# Redesigning a nanobody against a Providencia winged helix protein

The target is a winged helix-turn-helix domain-containing protein from Providencia, possibly just one domain of it.

Target sequence: MTDLPTVQNLMDNIDYNEKESMILLSGNVVYNPLKRTLSREKNVVNLSENESCLLKLLLIKTNSKREVMYEIWEKRGTIVTESSYYKLVRQLRQSFKKVDSMKI

Starting nanobody, numbered sequentially along the chain: QVQLQESGGGLVMTGGSLRLSCAVSGRTSGISIMAWFRQAPGKEREFVSGMLALIDLTYSADSVKDRFTISRDKTKNTVYLQMNSLKPEDTAVYYCAAREPTDSTSTTSAEFYSYWGQGTQVTVSS

Predicted structure:
Amino acid sequence: MTDLPTVQNLMDNIDYNEKESMILLSGNVVYNPLKRTLSREKNVVNLSENESCLLKLLLIKTNSKREVMYEIWEKRGTIVTESSYYKLVRQLRQSFKKVDSMKI
Amino acid sequence: QVQLQESGGGLVMTGGSLRLSCAVSGRTSGISIMAWFRQAPGKEREFVSGMLALIDLTYSADSVKDRFTISRDKTKNTVYLQMNSLKPEDTAVYYCAAREPTDSTSTTSAEFYSYWGQGTQVTVSS
């Protein structure tokens, strides 16, 4: 493998993989797990690391609160209560409201 | 394993309202998304509104945004579609659907939904 073409190929692969991992939620709302964004046309809402992890887990991997709490916190050695989980859910809902309420 | 049964369709005048119900039975623990789709004559099924089942987070197609609302009553195991300001172009068979978590680039493609009801007809007259 040559380093220079490999670096450019890696950059192209990252961009290509980012496009392939984008998830369409409605006709116009797109979730980008790599950039941690929700977007609707020109409007972009940034998600926190935990918000993006929550949304990705629920779409792709699991529908279990226990597994969500494990993947977001316990796997990294952080002990949290269920109140941390419900606060995170509220934050994600607020982000969806923001992306939908942005006016033309 | 999950059974879905729609009800509440019918004939309604333009500008009217209608609420569809989807009775959910069987084992629901693996469901990621509950959704409504619709199919007009000669068209493919299209996504209408969806809900992330664990957290009741909802989203809708732009064509029905601000007019249709998906909701759930967990005590009745029922998902609803409240349809307001109905237009003739809303005439279709409406389907309740559910899917499991999947590595897909879309939540709006019908092919990734494993569970479907029989459908309920909604007709909006001029």
């Amino acid at each position: 493998m040559t380093d220079l073409p490999t670096v450019q190929n890696l950059m192209d692969n990252i961009d290509y993989n980012e496009k392939e991992s984008m998830i369409l939620l409605s006709g116009n709302v797109v979730y980008n797990p790599l950039k941690r964004t929700l977007s609707r046309e020109k409007n972009v809402v940034n998600l926190s690391e935990n918000e993006s992890c929550l949304l990705k887990l629920l779409l792709i991997k699991t529908n279990s609160k226990r597994e969500v709490m494990y993947e977001i916190w316990e796997k990294r050695g952080t002990i949290v209560t269920e109140s941390s989980y419900y606060k995170l859910v509220r934050q994600l809902r607020q982000s969806f409201k923001k992306v939908d309420s942005m006016k033309i | 394993q999950v059974q879905l049964q729609e009800s509440g369709g019918g004939l309604v005048m333009t500008g009217g309202s209608l609420r569809l119900s989807c009775a959910v039975s069987g084992r629901t623990s693996g469901i990621s998304i509950m959704a409504w789709f619709r199919q007009a004559p000669g068209k493919e099924r299209e996504f209408v509104s969806g809900m992330l089942a664990l957290i009741d987070l909802t989203y809708s197609a732009d064509s029905v945004k601000d007019r249709f609302t998906i909701s759930r009553d967990k005590t009745k195991n029922t998902v609803y579609l409240q349809m307001n300001s109905l237009k003739p172009e809303d005439t279709a068979v409406y389907y309740c659907a559910a899917r499991e978590p999947t590595d897909s680039t879309s939540t709006t493609s019908a092919e990734f939904y494993s569970y479907w009801g029989q459908g309920t007809q909604v007709t909006v007259s001029s």

Nothing was tested at the bench, so all structures and effects on binding here are a model's predictions.

Round 1. I55V + L57F + P101D + T108W was predicted to weaken binding sharply, and the starting nanobody remained the working design. The binder's Ile55 and Leu57 had rested against the target's Leu58, Val89, Leu92, Arg93 and Phe96, with Pro101 against target residues Ile60 to Thr62 and Thr108 against Ser26. The variant could not be placed reliably. Reshaping several fitted surfaces at once may have been too much.

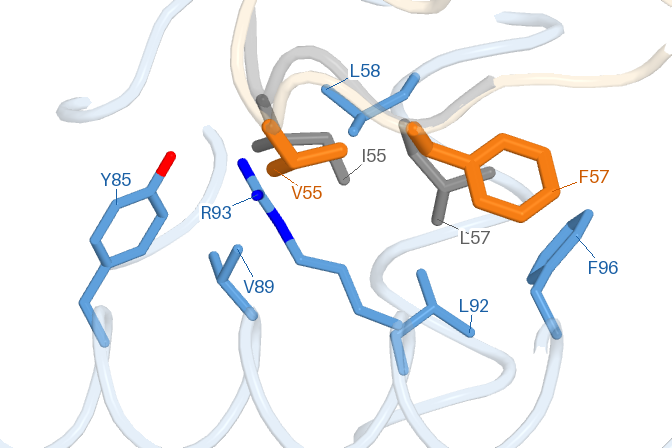
I55V and L57F laid onto the earlier pose near target Leu58, Val89 and Phe96, with old side chains gray, new ones orange and target residues blue. Only one of the repeated predictions is pictured each time, with dashes for its possible hydrogen bonds; the text follows the consensus of the predictions, so the two can differ.

Round 2. L54I + L57Y left predicted binding about the same and was not kept. The binder's Leu54 had touched the target's Leu58 and Asn63 to Lys65, whereas Ile54 met Leu58 and Val89. Tyr57 retained target Phe96, reached Leu25 and hydrogen-bonded to Asp100, but the binder's Asp62 lost its salt bridge to target Arg40. The gains and losses apparently cancelled.

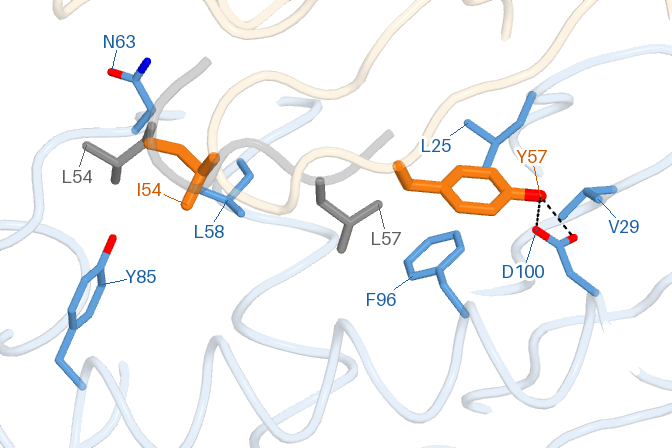
L54I and L57Y with target Leu25, Leu58, Phe96 and Asp100.

Round 3. L54N + T58S brought a large predicted weakening of binding and was dropped. No dependable pose emerged. The binder's Thr58 had only grazed target Phe96, so the likelier cause was putting a small polar amide at position 54, where leucine had covered the target's greasy Leu58.

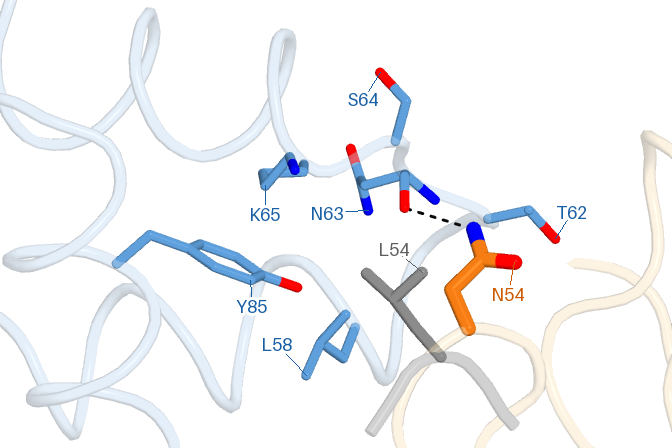
L54N with target Leu58, Asn63 and Lys65.

Round 4. S106T + T107E was set aside, with binding predicted to be much weaker. The binder's Thr107 had paired backbones with target Leu24 and hydrogen-bonded to the backbone of Leu24 and Leu25. Glutamate is longer and cannot donate a hydrogen bond as threonine's hydroxyl does. That may explain the loss, though the pose was too uncertain to tell.

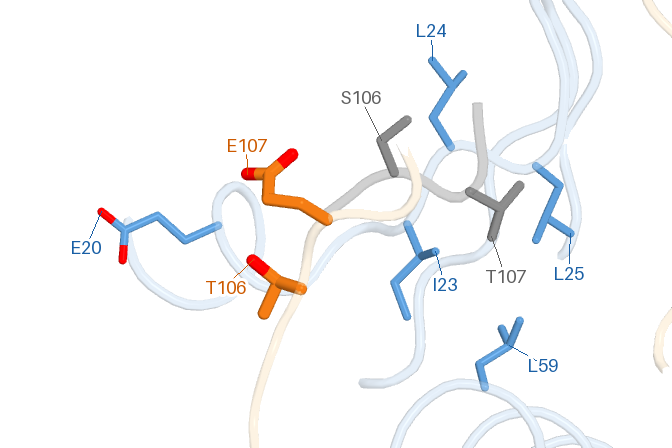
T107E and S106T laid onto the earlier pose beside target Ile23, Leu24 and Leu25.

Round 5. S104A + T105D was predicted to strengthen binding and became the working design. Like the threonine before it, the binder's Asp105 paired backbones with target Leu24, but it added a salt bridge to Lys19 and a hydrogen bond to Ser21. The binder's Asp103 also gained a salt bridge to that lysine, while Ala104 made only light contact. A short acid beside a positive charge and a hydroxyl plausibly drove the gain, although the replacements were not tested separately.

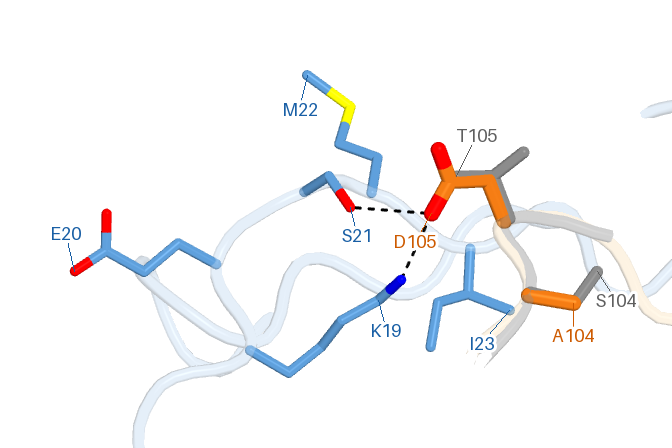
T105D and S104A with target Lys19, Ser21 and Ile23.

Round 6. T28H + G30Q + L54Y + S106W weakened predicted binding greatly and was discarded. The binder's Thr28 and Gly30 had brushed target Asn63, and Ser106 had brushed Ile23 and Leu24. Every new side chain was larger, including the ring replacing the well-seated Leu54. Crowding is possible, but there was no trustworthy pose to confirm it.

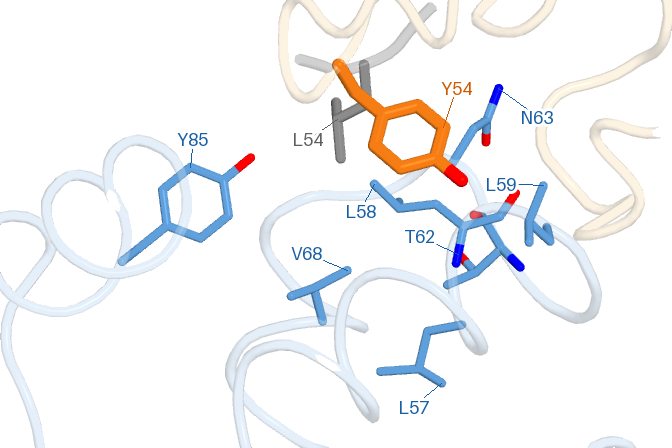
L54Y laid onto the earlier pose among target Leu58, Asn63 and Tyr85.

Round 7. With A104D + S106L, binding was predicted to weaken severely, so the working design stood. Both binder positions had lightly touched target Ile23, and Ala104 also lay near Lys19. An acid might seem to suit that lysine, but it made a run of aspartates from binder position 103 to 105 that could repel one another. The variant had no clear placement, and the bulkier Leu106 could equally be responsible.

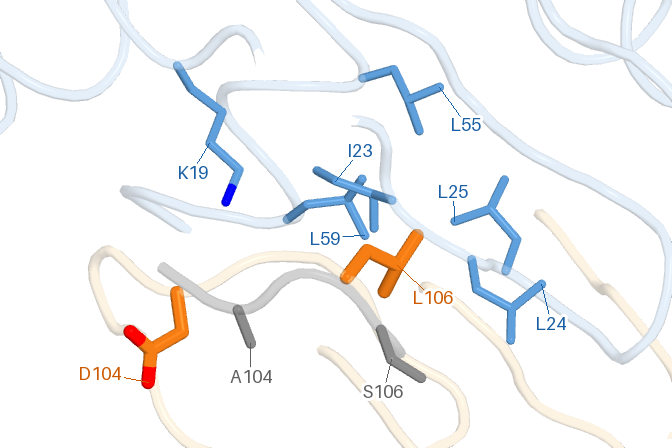
S106L and A104D laid onto the earlier pose near target Lys19, Ile23 and Leu24.

Round 8. S29D + M34F + D56E + D103N strengthened predicted binding, and all were carried forward. The binder's Asn103 traded the salt bridge with target Lys19 for hydrogen bonds to both Lys19 and Asp15. An amide can donate and accept, which suits a spot between opposite charges. Of the other binder residues, Asp29 lost serine's backbone hydrogen bond to target Asn63, Glu56 still only skimmed Arg93, and Phe34 had no lasting target contact. Asn103 offers the clearest explanation, but was not isolated.

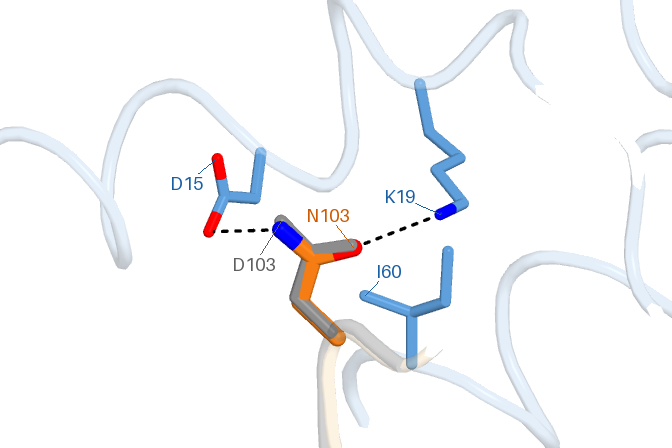
D103N with target Asp15, Lys19 and Ile60.

Round 9. L54Q + A104S + D105T + F112Y was rejected after a steep predicted weakening of binding. The binder's Thr105 kept the backbone pairing with target Leu24 but gave up Lys19 and Ser21, and Asn103 let go of Lys19 too. Gln54 still touched target Leu58 and Asn63 but no longer lay against Ser64 or Lys65, while the binder's Ile31 and Ser32 lost hydrogen bonds nearby. Both sites probably contributed.

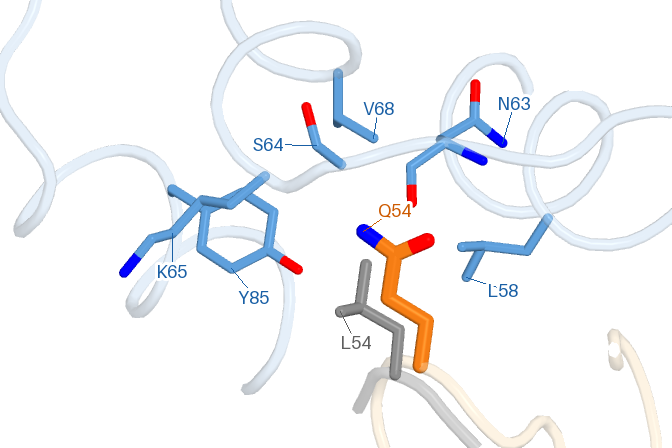
L54Q with target Leu58, Asn63, Ser64 and Lys65.

Round 10. P101E + T102W + N103R + S106Y was predicted to weaken binding considerably and was not adopted. The nanobody took a different pose, with its Trp102 against target Met11 and Ile60 to Thr62, Arg103 against Lys61 and Tyr106 against Asp12. These new contacts evidently did not repay the loss of binder Pro101's fit, Thr102's backbone bond to target Leu59, and Asn103's bonds to target Asp15 and Lys19.

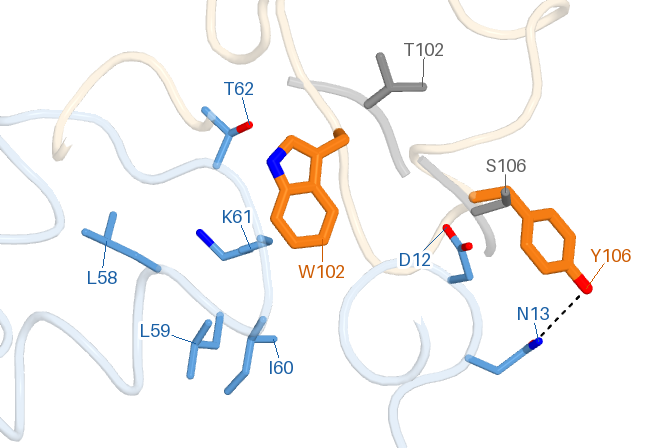
T102W and S106Y, with the old binder laid onto the new pose, near target Asp12, Ile60 and Thr62.

Round 11. For S32R + A53I + Y59R + D105G, the prediction was far weaker binding, and the variant was dropped. Its pose was unresolved. The binder's Ser32 had hydrogen-bonded to the backbone of target Leu58, and Tyr59 had leaned on Leu25, roles for which a long, charged arginine seems ill suited. Glycine also removed the binder's acid facing target Lys19.

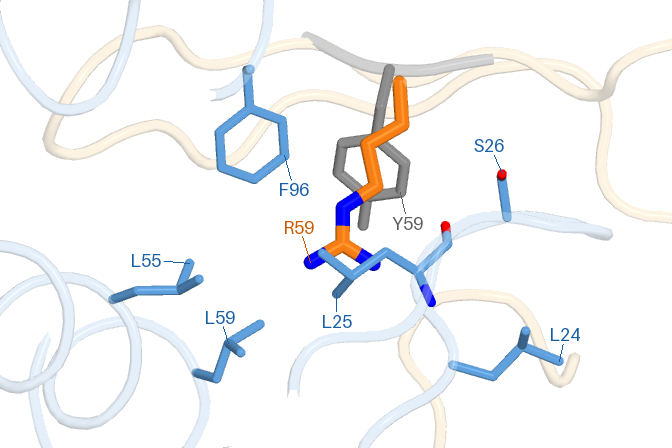
Y59R laid onto the earlier pose near target Leu25 and Phe96.

Round 12. L52N + D105N cut predicted binding heavily and went no further. The binder's Leu52 had lain against target Leu58, and Asp105 had formed a salt bridge with target Lys19. Asparagine roughly preserves both shapes while removing the hydrophobic character of one and the charge of the other. With no credible pose, either loss could be the cause.

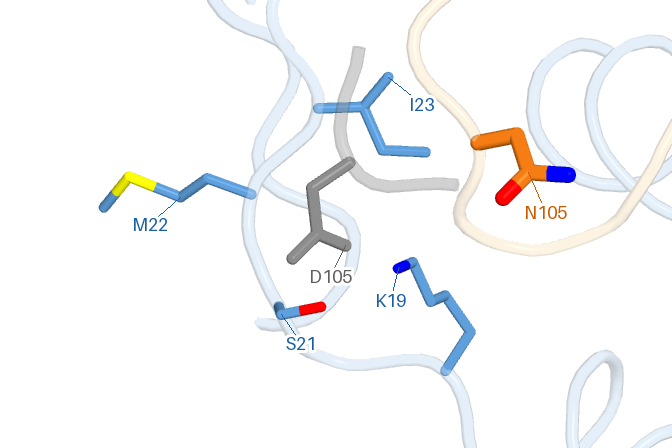
D105N laid onto the earlier pose beside target Lys19 and Ser21.

Round 13. L54Q + P101A + N103Y + D105T was predicted to weaken binding by a wide margin, leaving the working design in place. The binder's Tyr103 met target Asn13 and Ile14 instead of Asp15 and Lys19, and Thr105 again lacked the salt bridge. Binder Ala101 lost target Thr62, and Thr102 lost its backbone bond to Leu59. Gln54's new hydrogen bonds to the target backbone at Asn63 and Ser64 seemingly could not compensate.

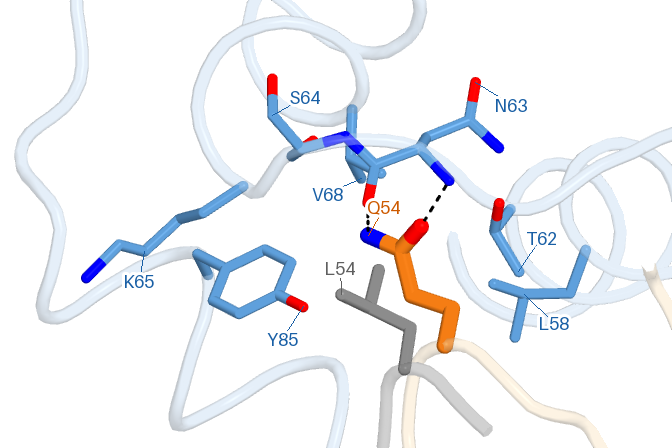
L54Q with target Leu58, Thr62, Asn63 and Ser64.

Round 14. D29S + I55D markedly weakened predicted binding and was discarded. No firm pose was found. Serine at binder position 29 had been tolerated earlier, which points to Asp55. Isoleucine there had nestled against target Leu58 and Val89, and burying a charge against them would be costly, even with the target's Arg93 close by.

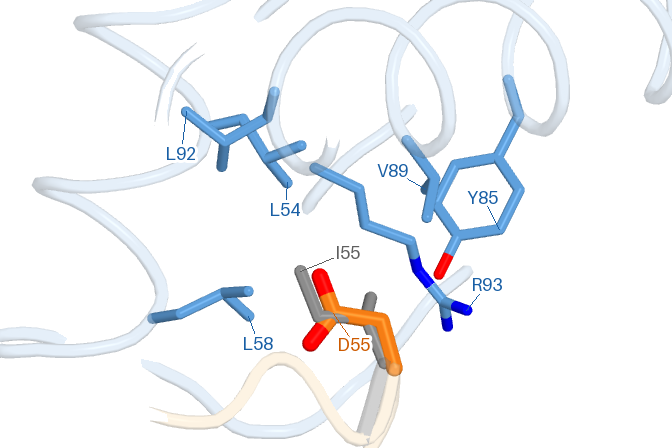
I55D laid onto the earlier pose among target Leu58, Val89 and Arg93.

Round 15. A53L + T102I was predicted to weaken binding, plainly though not drastically, and was not kept. The binder's Ile102 preserved the backbone bond to target Leu59, and Leu53, like the alanine, made no persistent target contact. Binder Ser32 lost its hydrogen bond to target Leu58, perhaps through a small loop shift, but the contacts explain little else.

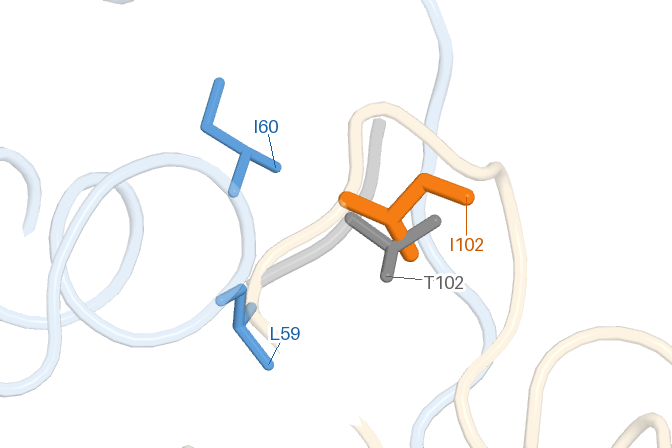
T102I with target Leu59 and Ile60.

Round 16. I31Q + I55M + N103H + T107L gave much weaker predicted binding and was set aside. The complex could not be modelled with certainty. Leucine removed binder Thr107's hydroxyl beside the backbone of target Leu24 and Leu25, while methionine and histidine reshaped the side chains facing target Val89 and Lys19. The binder's Ile31 had bonded to target Asn63 through its backbone, so its part is harder to judge.

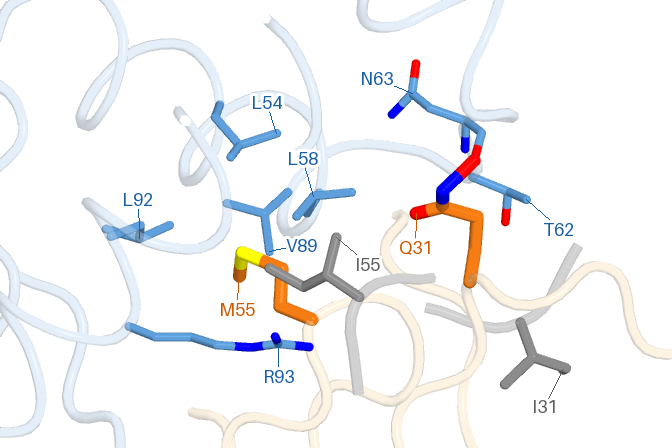
I55M and I31Q with target Leu58, Asn63 and Val89.

Round 17. T28N + I33F + D105R + S106R was predicted to weaken binding substantially and was rejected. The binder's Phe33 gained contact with target Leu59, Arg106 with Leu24, and Arg105 with Glu20. However, reversing the charge at position 105 forfeited target Lys19 and Ser21, and the binder's Ser32, Thr102 and Asn103 lost hydrogen bonds. The added bulk apparently could not replace those specific polar contacts.

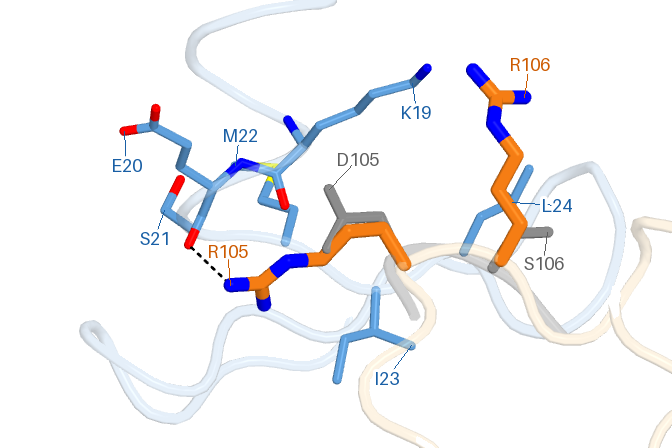
D105R and S106R with target Lys19, Glu20, Ser21 and Leu24.

The best design overall came from round 8 and carried S29D + M34F + D56E + D103N + S104A + T105D. It was predicted to bind far more strongly than the start, with a confidently modelled interface.

Final sequence: QVQLQESGGGLVMTGGSLRLSCAVSGRTDGISIFAWFRQAPGKEREFVSGMLALIELTYSADSVKDRFTISRDKTKNTVYLQMNSLKPEDTAVYYCAAREPTNADSTTSAEFYSYWGQGTQVTVSS

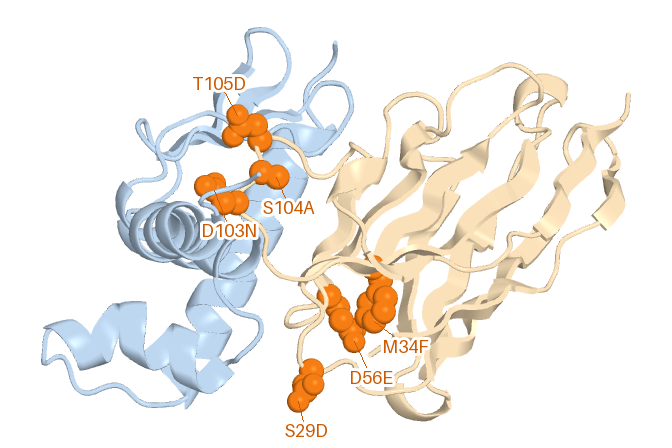
The final complex, with the target pale blue, the binder pale orange and side chains that differ from the start as orange spheres.

The predictions favor a binder that covers the target's hydrophobic patch and matches the polar loop around its Lys19. For the patch, that means aliphatic side chains at binder positions 52, 54 and 55 against target Leu58 and Val89, and Leu57 against Leu92 and Phe96. Ile54 with Tyr57 was a tolerated alternative. For the loop, they favor binder Asp105 facing target Lys19 and Ser21, with Asn103 between Asp15 and Lys19.

The supporting contacts also look worth keeping: binder Ser32, Thr102 and Thr107 bonding to the target backbone, Pro101 against target Ile60 to Thr62, Tyr59 against Leu25, and Asp62 paired with Arg40. The predictions disfavor polar or charged residues at binder positions 52, 54 and 55, loss of the acid at 105, larger residues at 106 and loss of the hydroxyl at 107. Because replacements always came in groups, each of these preferences remains an inference.